# Shaping a minibinder for a bacteriocin-protection protein

This site on a bacteriocin-protection protein from Bacteroidota presents several kinds of chemistry at once. Exposed strands offer backbone hydrogen bonds, hydrophobic side chains lie between those strands and a helix, and lysines and polar loops surround them. A 64-residue minibinder has to cover the greasy parts without leaving polar groups buried and unpaired.

Target sequence: METKDGKQAIYAKTRKDWRTWLSQNSQTEKSVWLILYHKKSDVQSVNLVEATEEALCFGWIDSLCKKRDAESYYLTFSHRNPKTSKWSKPNRERAERMIKENLMTEFGQKLIDIAKATGKWEPTDTEK

Starting binder: VSDYDDERELEFNGRSFEYYFDDGEARFPDFQEFARFFPQLTDDEMERINDYLEEQEELYRRAQ

Structure prediction before any mutation:
Amino acid sequence: METKDGKQAIYAKTRKDWRTWLSQNSQTEKSVWLILYHKKSDVQSVNLVEATEEALCFGWIDSLCKKRDAESYYLTFSHRNPKTSKWSKPNRERAERMIKENLMTEFGQKLIDIAKATGKWEPTDTEK
Amino acid sequence: VSDYDDERELEFNGRSFEYYFDDGEARFPDFQEFARFFPQLTDDEMERINDYLEEQEELYRRAQ
């Protein structure tokens, strides 16, 4: 198993592989590096759009990108902190789409419900 | 309510990305926009951005 700076780094060939990892690990692990290959690489991996969507479905959020090698990079994903996490407009829209598509899990929904109950979901944005 | 009063800006190669601190880590409200930009950079550019953000995280944590 690959590590980076002492933390687990994982590779997911497909969106389904990433979702499977999240379903098994997202509620017990605190953080992981996800390895993504550039579009120009011959190696397939879950792509950025898919990775972000699935993470949100399990209550996880991205943070930083780091170079891995000439064809790949790392994305940090970690469990969203309900006390401090910001719900940006793109993330609110993404969450609503995941709900409509029946991809949202109870774990992601729990964090949304907490954000709504504590005033963290909708700042002064009037879009909804 | 999130703390938007601590917003910061990363400007690089004519692009600008808002970020903020959460649990002592820099986060981007529109992460996918930044994450599409990042892999297009040279190795040196990626390292400079990472070094910059890590330094900003350290300064933020020391000011707490």

All complex structures here are predictions, and effects on binding are judged from their computed scores, not from measurement. Each step mutates the binder, starting from the best design so far.

## Step 1: F31→I/M46→Q/E54→D

F31, in the binder's first helix, rests against target D62, S63, C65 and L75. In the second helix, M46 touches target K67 and E54 forms a salt bridge with target K66.

The result is far superior by the score, and all three mutations are kept. I31 retains target D62 and L75, while Q46 and D54 keep their predecessors' partners. Binder F38 and N50 gain contacts with target K67, although binder D43 loses its salt bridge there. The smaller isoleucine may let the helices settle closer, but no single mutation can be credited.

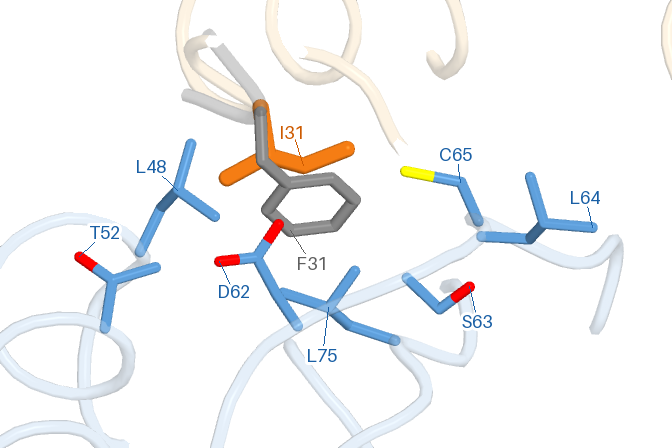
F31→I near target D62, S63, C65 and L75, with the old side chain gray, the new one orange and target residues blue. Dashes in these pictures mark polar contacts in a single prediction; the discussion ignores those that don't recur across predictions.

## Step 2: V1→N/R27→K/D43→Y

Terminal V1 touches target T126 and E127. R27, on the third strand, lies against target I61 and hydrogen-bonds to the backbone of target D62. D43, in the second helix, meets target K67.

This set is predicted to be very harmful and is dropped. Y43 hydrogen-bonds to target K67, but N1 has no lasting partner, K27 moves to target S63, and the binder shifts, losing hydrogen bonds to target N81 and S63. Lysine may be unable to replace arginine's broad, flat tip.

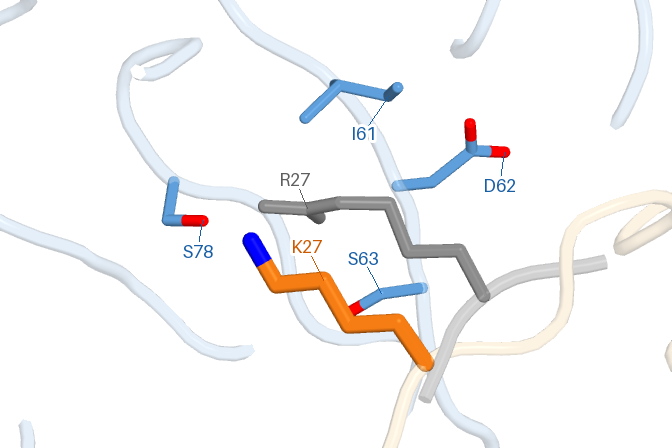
R27→K with target I61, D62, S63 and S78.

## Step 3: A35→I

A35, in the first helix, touches target L48. Enlarging it is expected to reduce affinity, so alanine stays.

I35 additionally reaches target C65 and Y73, but binder Q32 loses target V49 and binder F38 loses target K66. The branched side chain probably props the helix away, gaining contacts at its neighbours' expense.

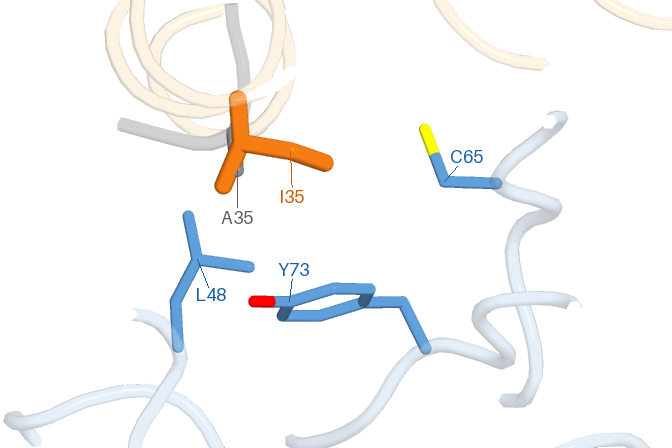
A35→I among target L48, C65 and Y73.

## Step 4: D3→Y/R27→H/I31→K

D3, near the binder's N terminus, grazes target K89, P123 and E127. R27 holds target I61 and D62, and I31 sits against target D62 and L75.

By the score this variant is far inferior, and it is discarded. No reliable binding arrangement emerges. Burying lysine's charge in a partly hydrophobic spot is a plausible cause, as is removing the arginine.

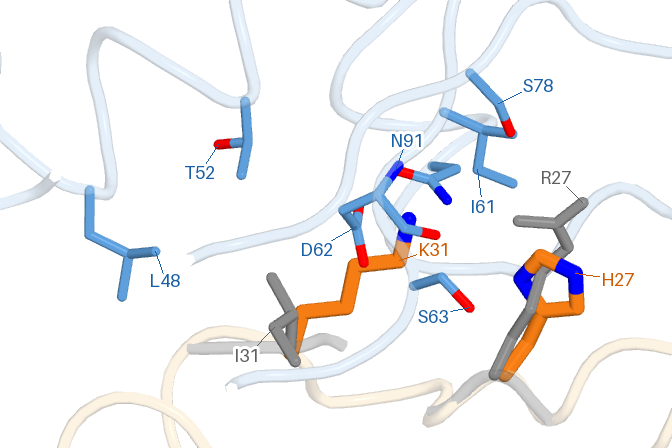
I31→K and R27→H, laid onto the earlier pose, near target L48, I61, D62 and S63.

## Step 5: R27→K/F38→Y

R27 engages target I61 and D62, while F38, in the first helix, lies along target C65, K66 and K67.

Although both exchanges are conservative, the pair is predicted to be very harmful and is not kept. The binder can no longer be placed with confidence. Suspicion falls on R27→K, shared with step 2, though tyrosine's added hydroxyl could also fit poorly.

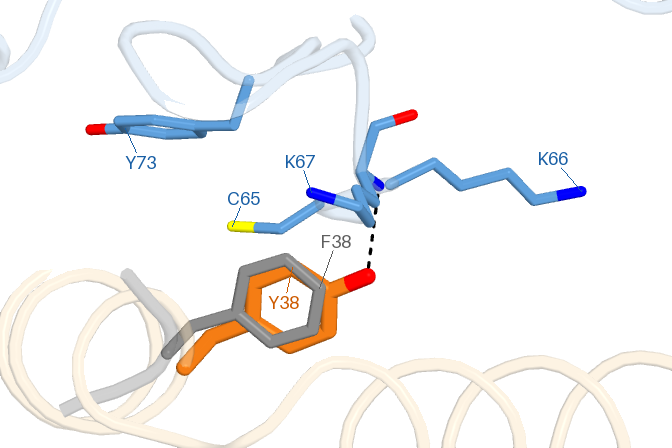
F38→Y beside target C65, K66, K67 and Y73.

## Step 6: D23→N/L53→W

Loop residue D23 hydrogen-bonds to target N81, and L53, in the second helix, touches target L64.

These mutations are expected to reduce affinity greatly, and neither is retained. W53 extends to target K66 and bonds to the backbone of target C65. N23 still touches target N81 but lacks the hydrogen bond, and binder E25 loses its bond to target S63. Those polar losses may outweigh the larger ring's gains.

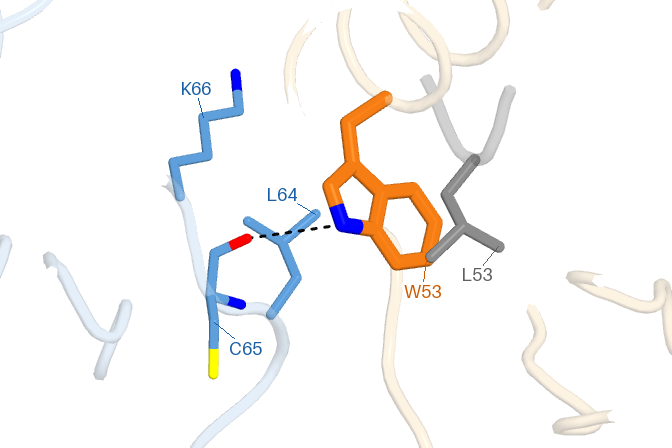
L53→W with target L64, C65 and K66.

## Step 7: D22→Q/P39→N/N50→E

D22, on the second strand, touches target S85 and bonds to the backbone of target K86. P39, in the first helix, meets target H38 and Y73. N50, in the second, bonds to the target backbone at C65 and K67.

The combination is inferior by the score and is set aside. N39 keeps the same partners, but Q22 loses target K86 and E50 loses the bond to target C65. Unlike asparagine, a charged glutamate side chain cannot donate a hydrogen bond, which may explain part of the decline.

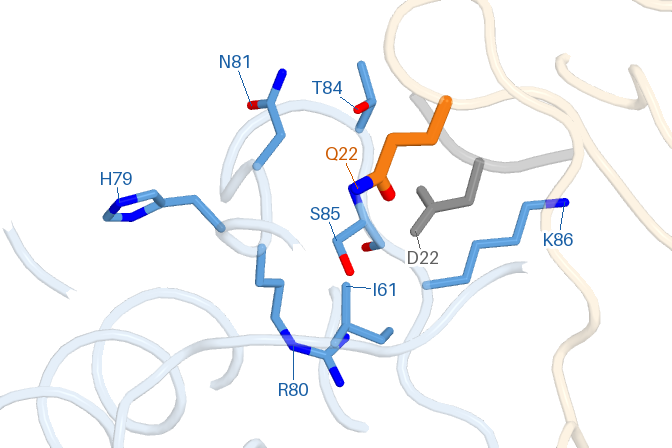
D22→Q near target N81, T84, S85 and K86.

## Step 8: Q32→H

Q32, in the first helix, leans on L48 and V49 of a target helix. Histidine here is predicted to be helpful and joins the best design so far.

H32 keeps both contacts, adds target T52, and hydrogen-bonds to target T52 and R94. Its compact ring seems suited to this boundary, offering a flat face to hydrophobic groups and nitrogens to polar ones.

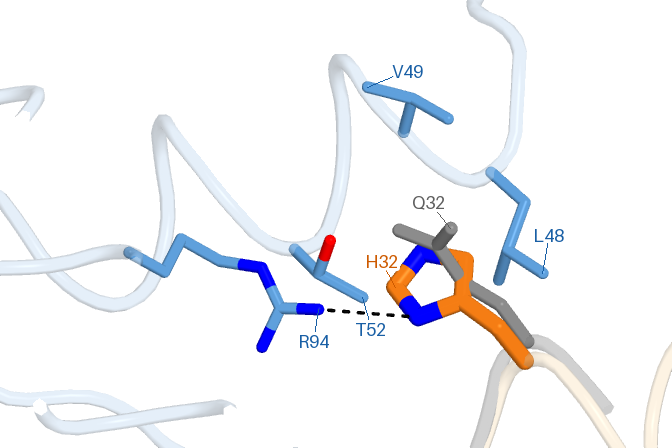
Q32→H among target L48, V49, T52 and R94.

## Step 9: V1→H/I31→R

V1 now only brushes target D125, whereas I31 nestles against target D62, C65 and L75.

A large reduction in affinity is expected, and the pair is rejected. The prediction settles on no dependable complex. As in step 4, a long cation at binder position 31 is a likely cause, despite the acidic target D62 nearby.

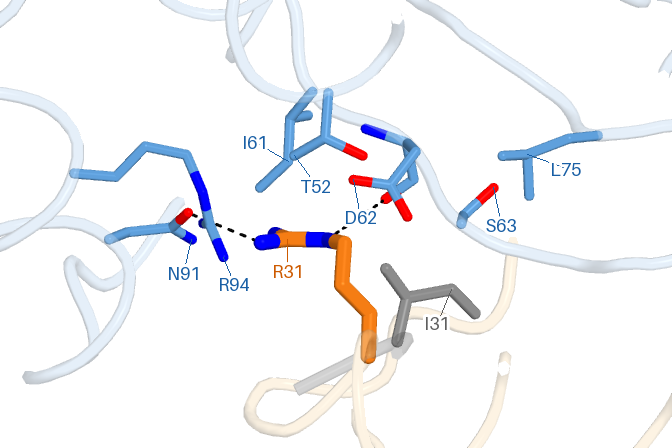
I31→R near target T52, D62, L75 and R94.

## Step 10: H32→Q/D43→E/N50→D

H32 bonds to target T52 and R94, D43 touches target K67, and N50 bonds to the target backbone at C65 and K67.

Together the mutations are predicted to be harmful, so none carries forward. Q32 keeps target L48 and T52 but loses V49 and R94, E43 moves to target D69 and A70, and D50 loses the bond to target C65. Undoing step 8 probably contributes, as may the loss of the amide at position 50.

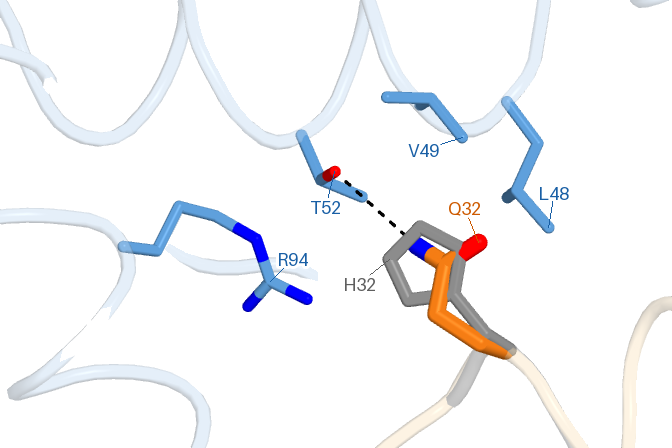
H32→Q with target L48, V49, T52 and R94.

## Step 11: R27→W/A35→V/E57→D

R27 contacts target I61, D62 and S63. A35 lightly touches target L48, C65 and Y73, and E57, in the second helix, just reaches target L64.

The variant is far inferior by the score and is abandoned. Its placement is too uncertain to give contacts. Tryptophan may fail to replace arginine's hydrogen bonds, and valine may crowd the helix as isoleucine seemed to.

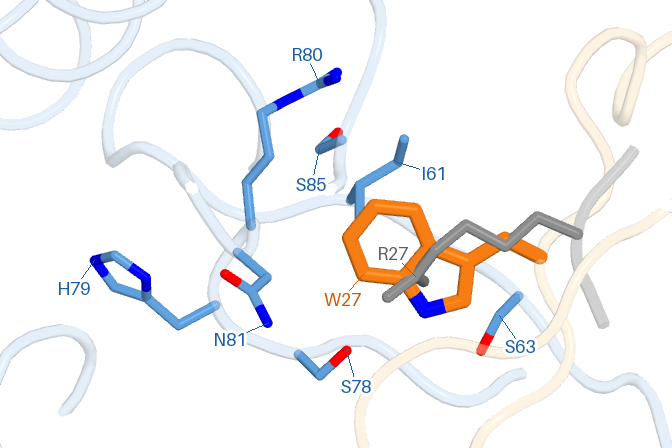
R27→W near target I61, S63, S78 and N81.

## Step 12: E25→H/H32→Y/F38→Q

E25, on the third strand, hydrogen-bonds to target S63. H32 sits among target L48, V49, T52 and R94, and F38 covers target C65 through K67.

This trio is expected to reduce affinity sharply and is not adopted. With no trustworthy complex, the cause stays open: tyrosine may be too long for histidine's niche, but an acid and an aromatic contact are removed as well.

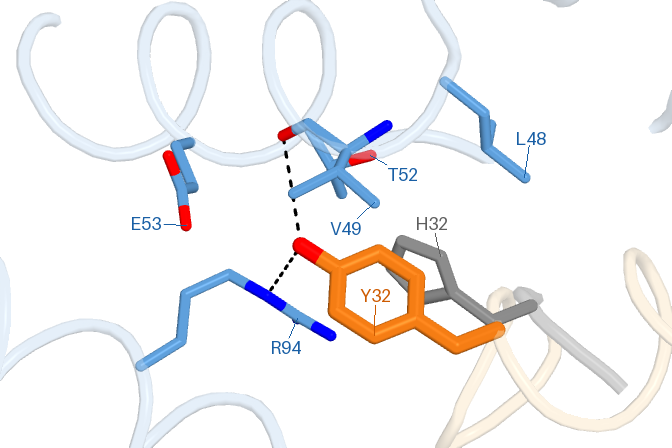
H32→Y beside target L48, V49, T52, E53 and R94.

## Step 13: D23→Q

D23 touches and hydrogen-bonds to N81 in a target loop. This lone mutation is predicted to be very harmful, and aspartate remains.

The binder has no well-defined position on the target. Glutamine is both longer and neutral. Since the similarly sized asparagine loses the hydrogen bond in step 6, the carboxylate itself probably matters.

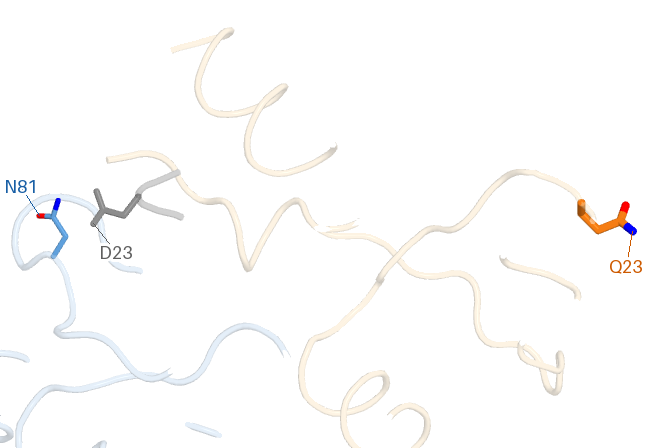
D23→Q, laid onto the earlier pose, with target N81.

## Step 14: D3→K/P39→I

D3 makes glancing contact with target K86 and P123, and P39 rests on target H38 and Y73.

The pair is expected to enhance affinity, and both mutations enter the best design so far. K3 lies against target K86, I39 keeps proline's partners, and binder R27 loses its bond to the backbone of target D62. Isoleucine may suit the helix and its aromatic neighbours better, but the contacts do not clearly explain the gain.

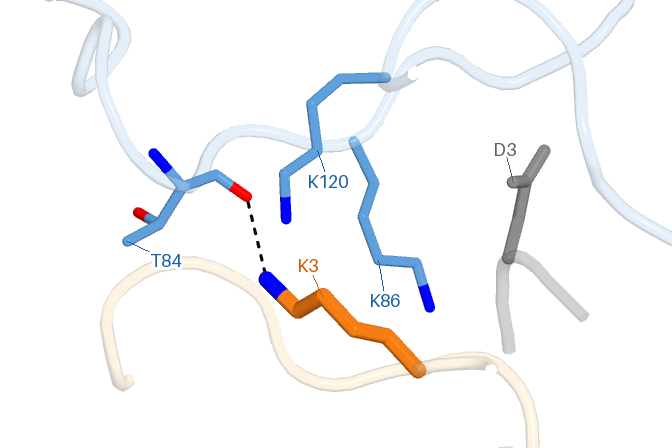
D3→K, with the old binder laid onto the new pose, near target T84, K86 and K120.

## Step 15: Y20→F/D22→P/E25→R

On the binder's strands, Y20 touches target K86, D22 bonds to target S85 and K86, and E25 bonds to target S63.

Far inferior by the score, this design is discarded. No convincing complex is predicted. Proline removes a hydrogen-bonding side chain and may distort the strand, while arginine reverses a charge, so either could be responsible.

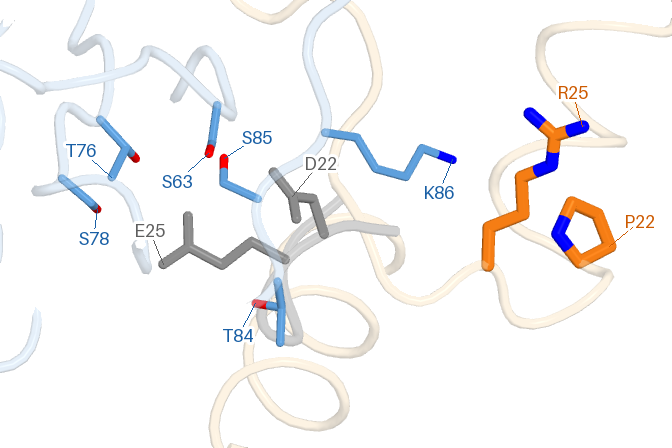
D22→P and E25→R, laid onto the earlier pose, near target S63, S78, S85 and K86.

## Step 16: S2→P/F28→L

Both residues lie in binder loops. S2 has no persistent partner, and F28 skims target D62, S63 and L64.

The change is predicted to be harmful and is left out. P2 grazes target E127 and L28 grazes target S63 and L64, while binder D22 loses its bonds to target S85 and K86. The effect may be indirect, perhaps because F28 supports the binder's own shape.

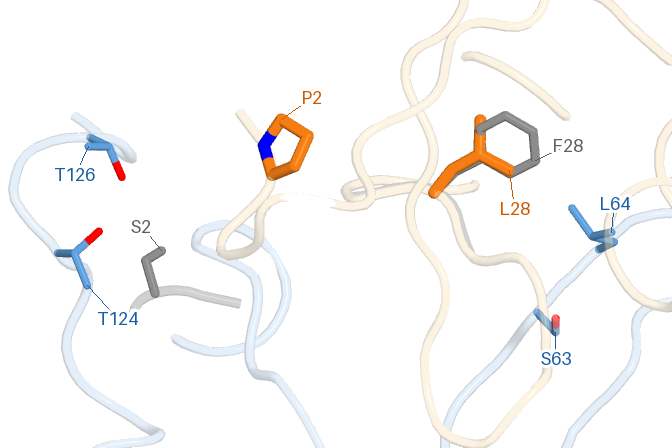
F28→L and S2→P with target S63, L64, T124 and T126.

## Step 17: D22→E/P29→V/D43→E

D22 bonds to target S85 and K86, loop residue P29 bonds through its backbone to target S88, and D43 touches target K67.

These mutations are predicted to be harmless but offer no clear gain, so they are not kept. The new residues preserve all those interactions, presumably because both acids stay acidic and the backbone bond does not require proline.

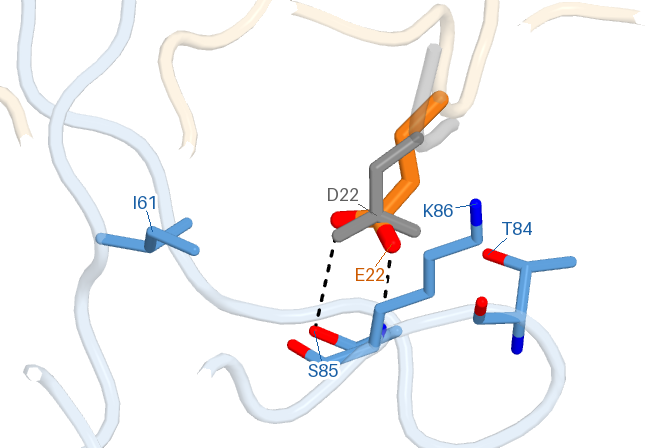
D22→E near target I61, T84, S85 and K86.

## What this target wants from a binder

The best design overall comes from step 14 and carries D3→K/F31→I/Q32→H/P39→I/M46→Q/E54→D. It is far superior to the start by the score, and its interface is predicted with confidence.

Final binder: VSKYDDERELEFNGRSFEYYFDDGEARFPDIHEFARFFIQLTDDEQERINDYLDEQEELYRRAQ

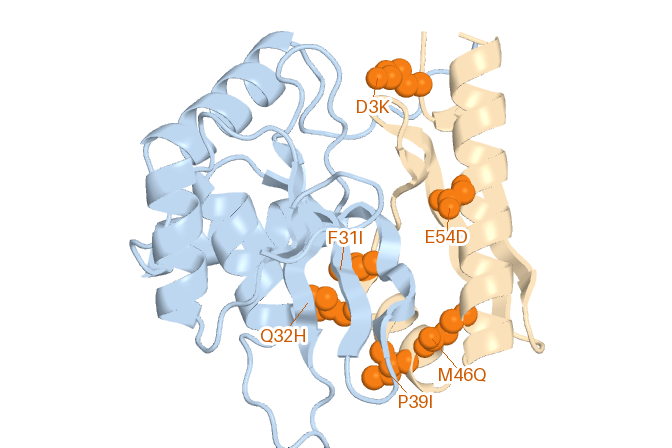
The final complex, with the target pale blue, the binder pale orange and side chains that differ from the start as orange spheres.

In the binder's first helix, the predictions favor histidine at 32, facing target L48, V49 and T52, and a small residue at 35. Single mutations support both. Evidence from combined mutations suggests compact hydrophobic side chains at 31 and 39, and phenylalanine at 38 along target C65 through K67.

Around that core, the predictions favor specific polar partners, most clearly aspartate at binder position 23 for target N81. More tentatively, they favor acids at 22 and 25, arginine at 27, and asparagine at 50 for the target's strand backbone. An acid at binder position 54 pairs with target K66.

The predictions argue against bulk at binder position 35 and a neutral amide at 23. Less directly, they argue against positive charge at 31, proline at 22 and replacing R27. Added contacts from a larger side chain appear to be a poor trade when established ones are lost elsewhere.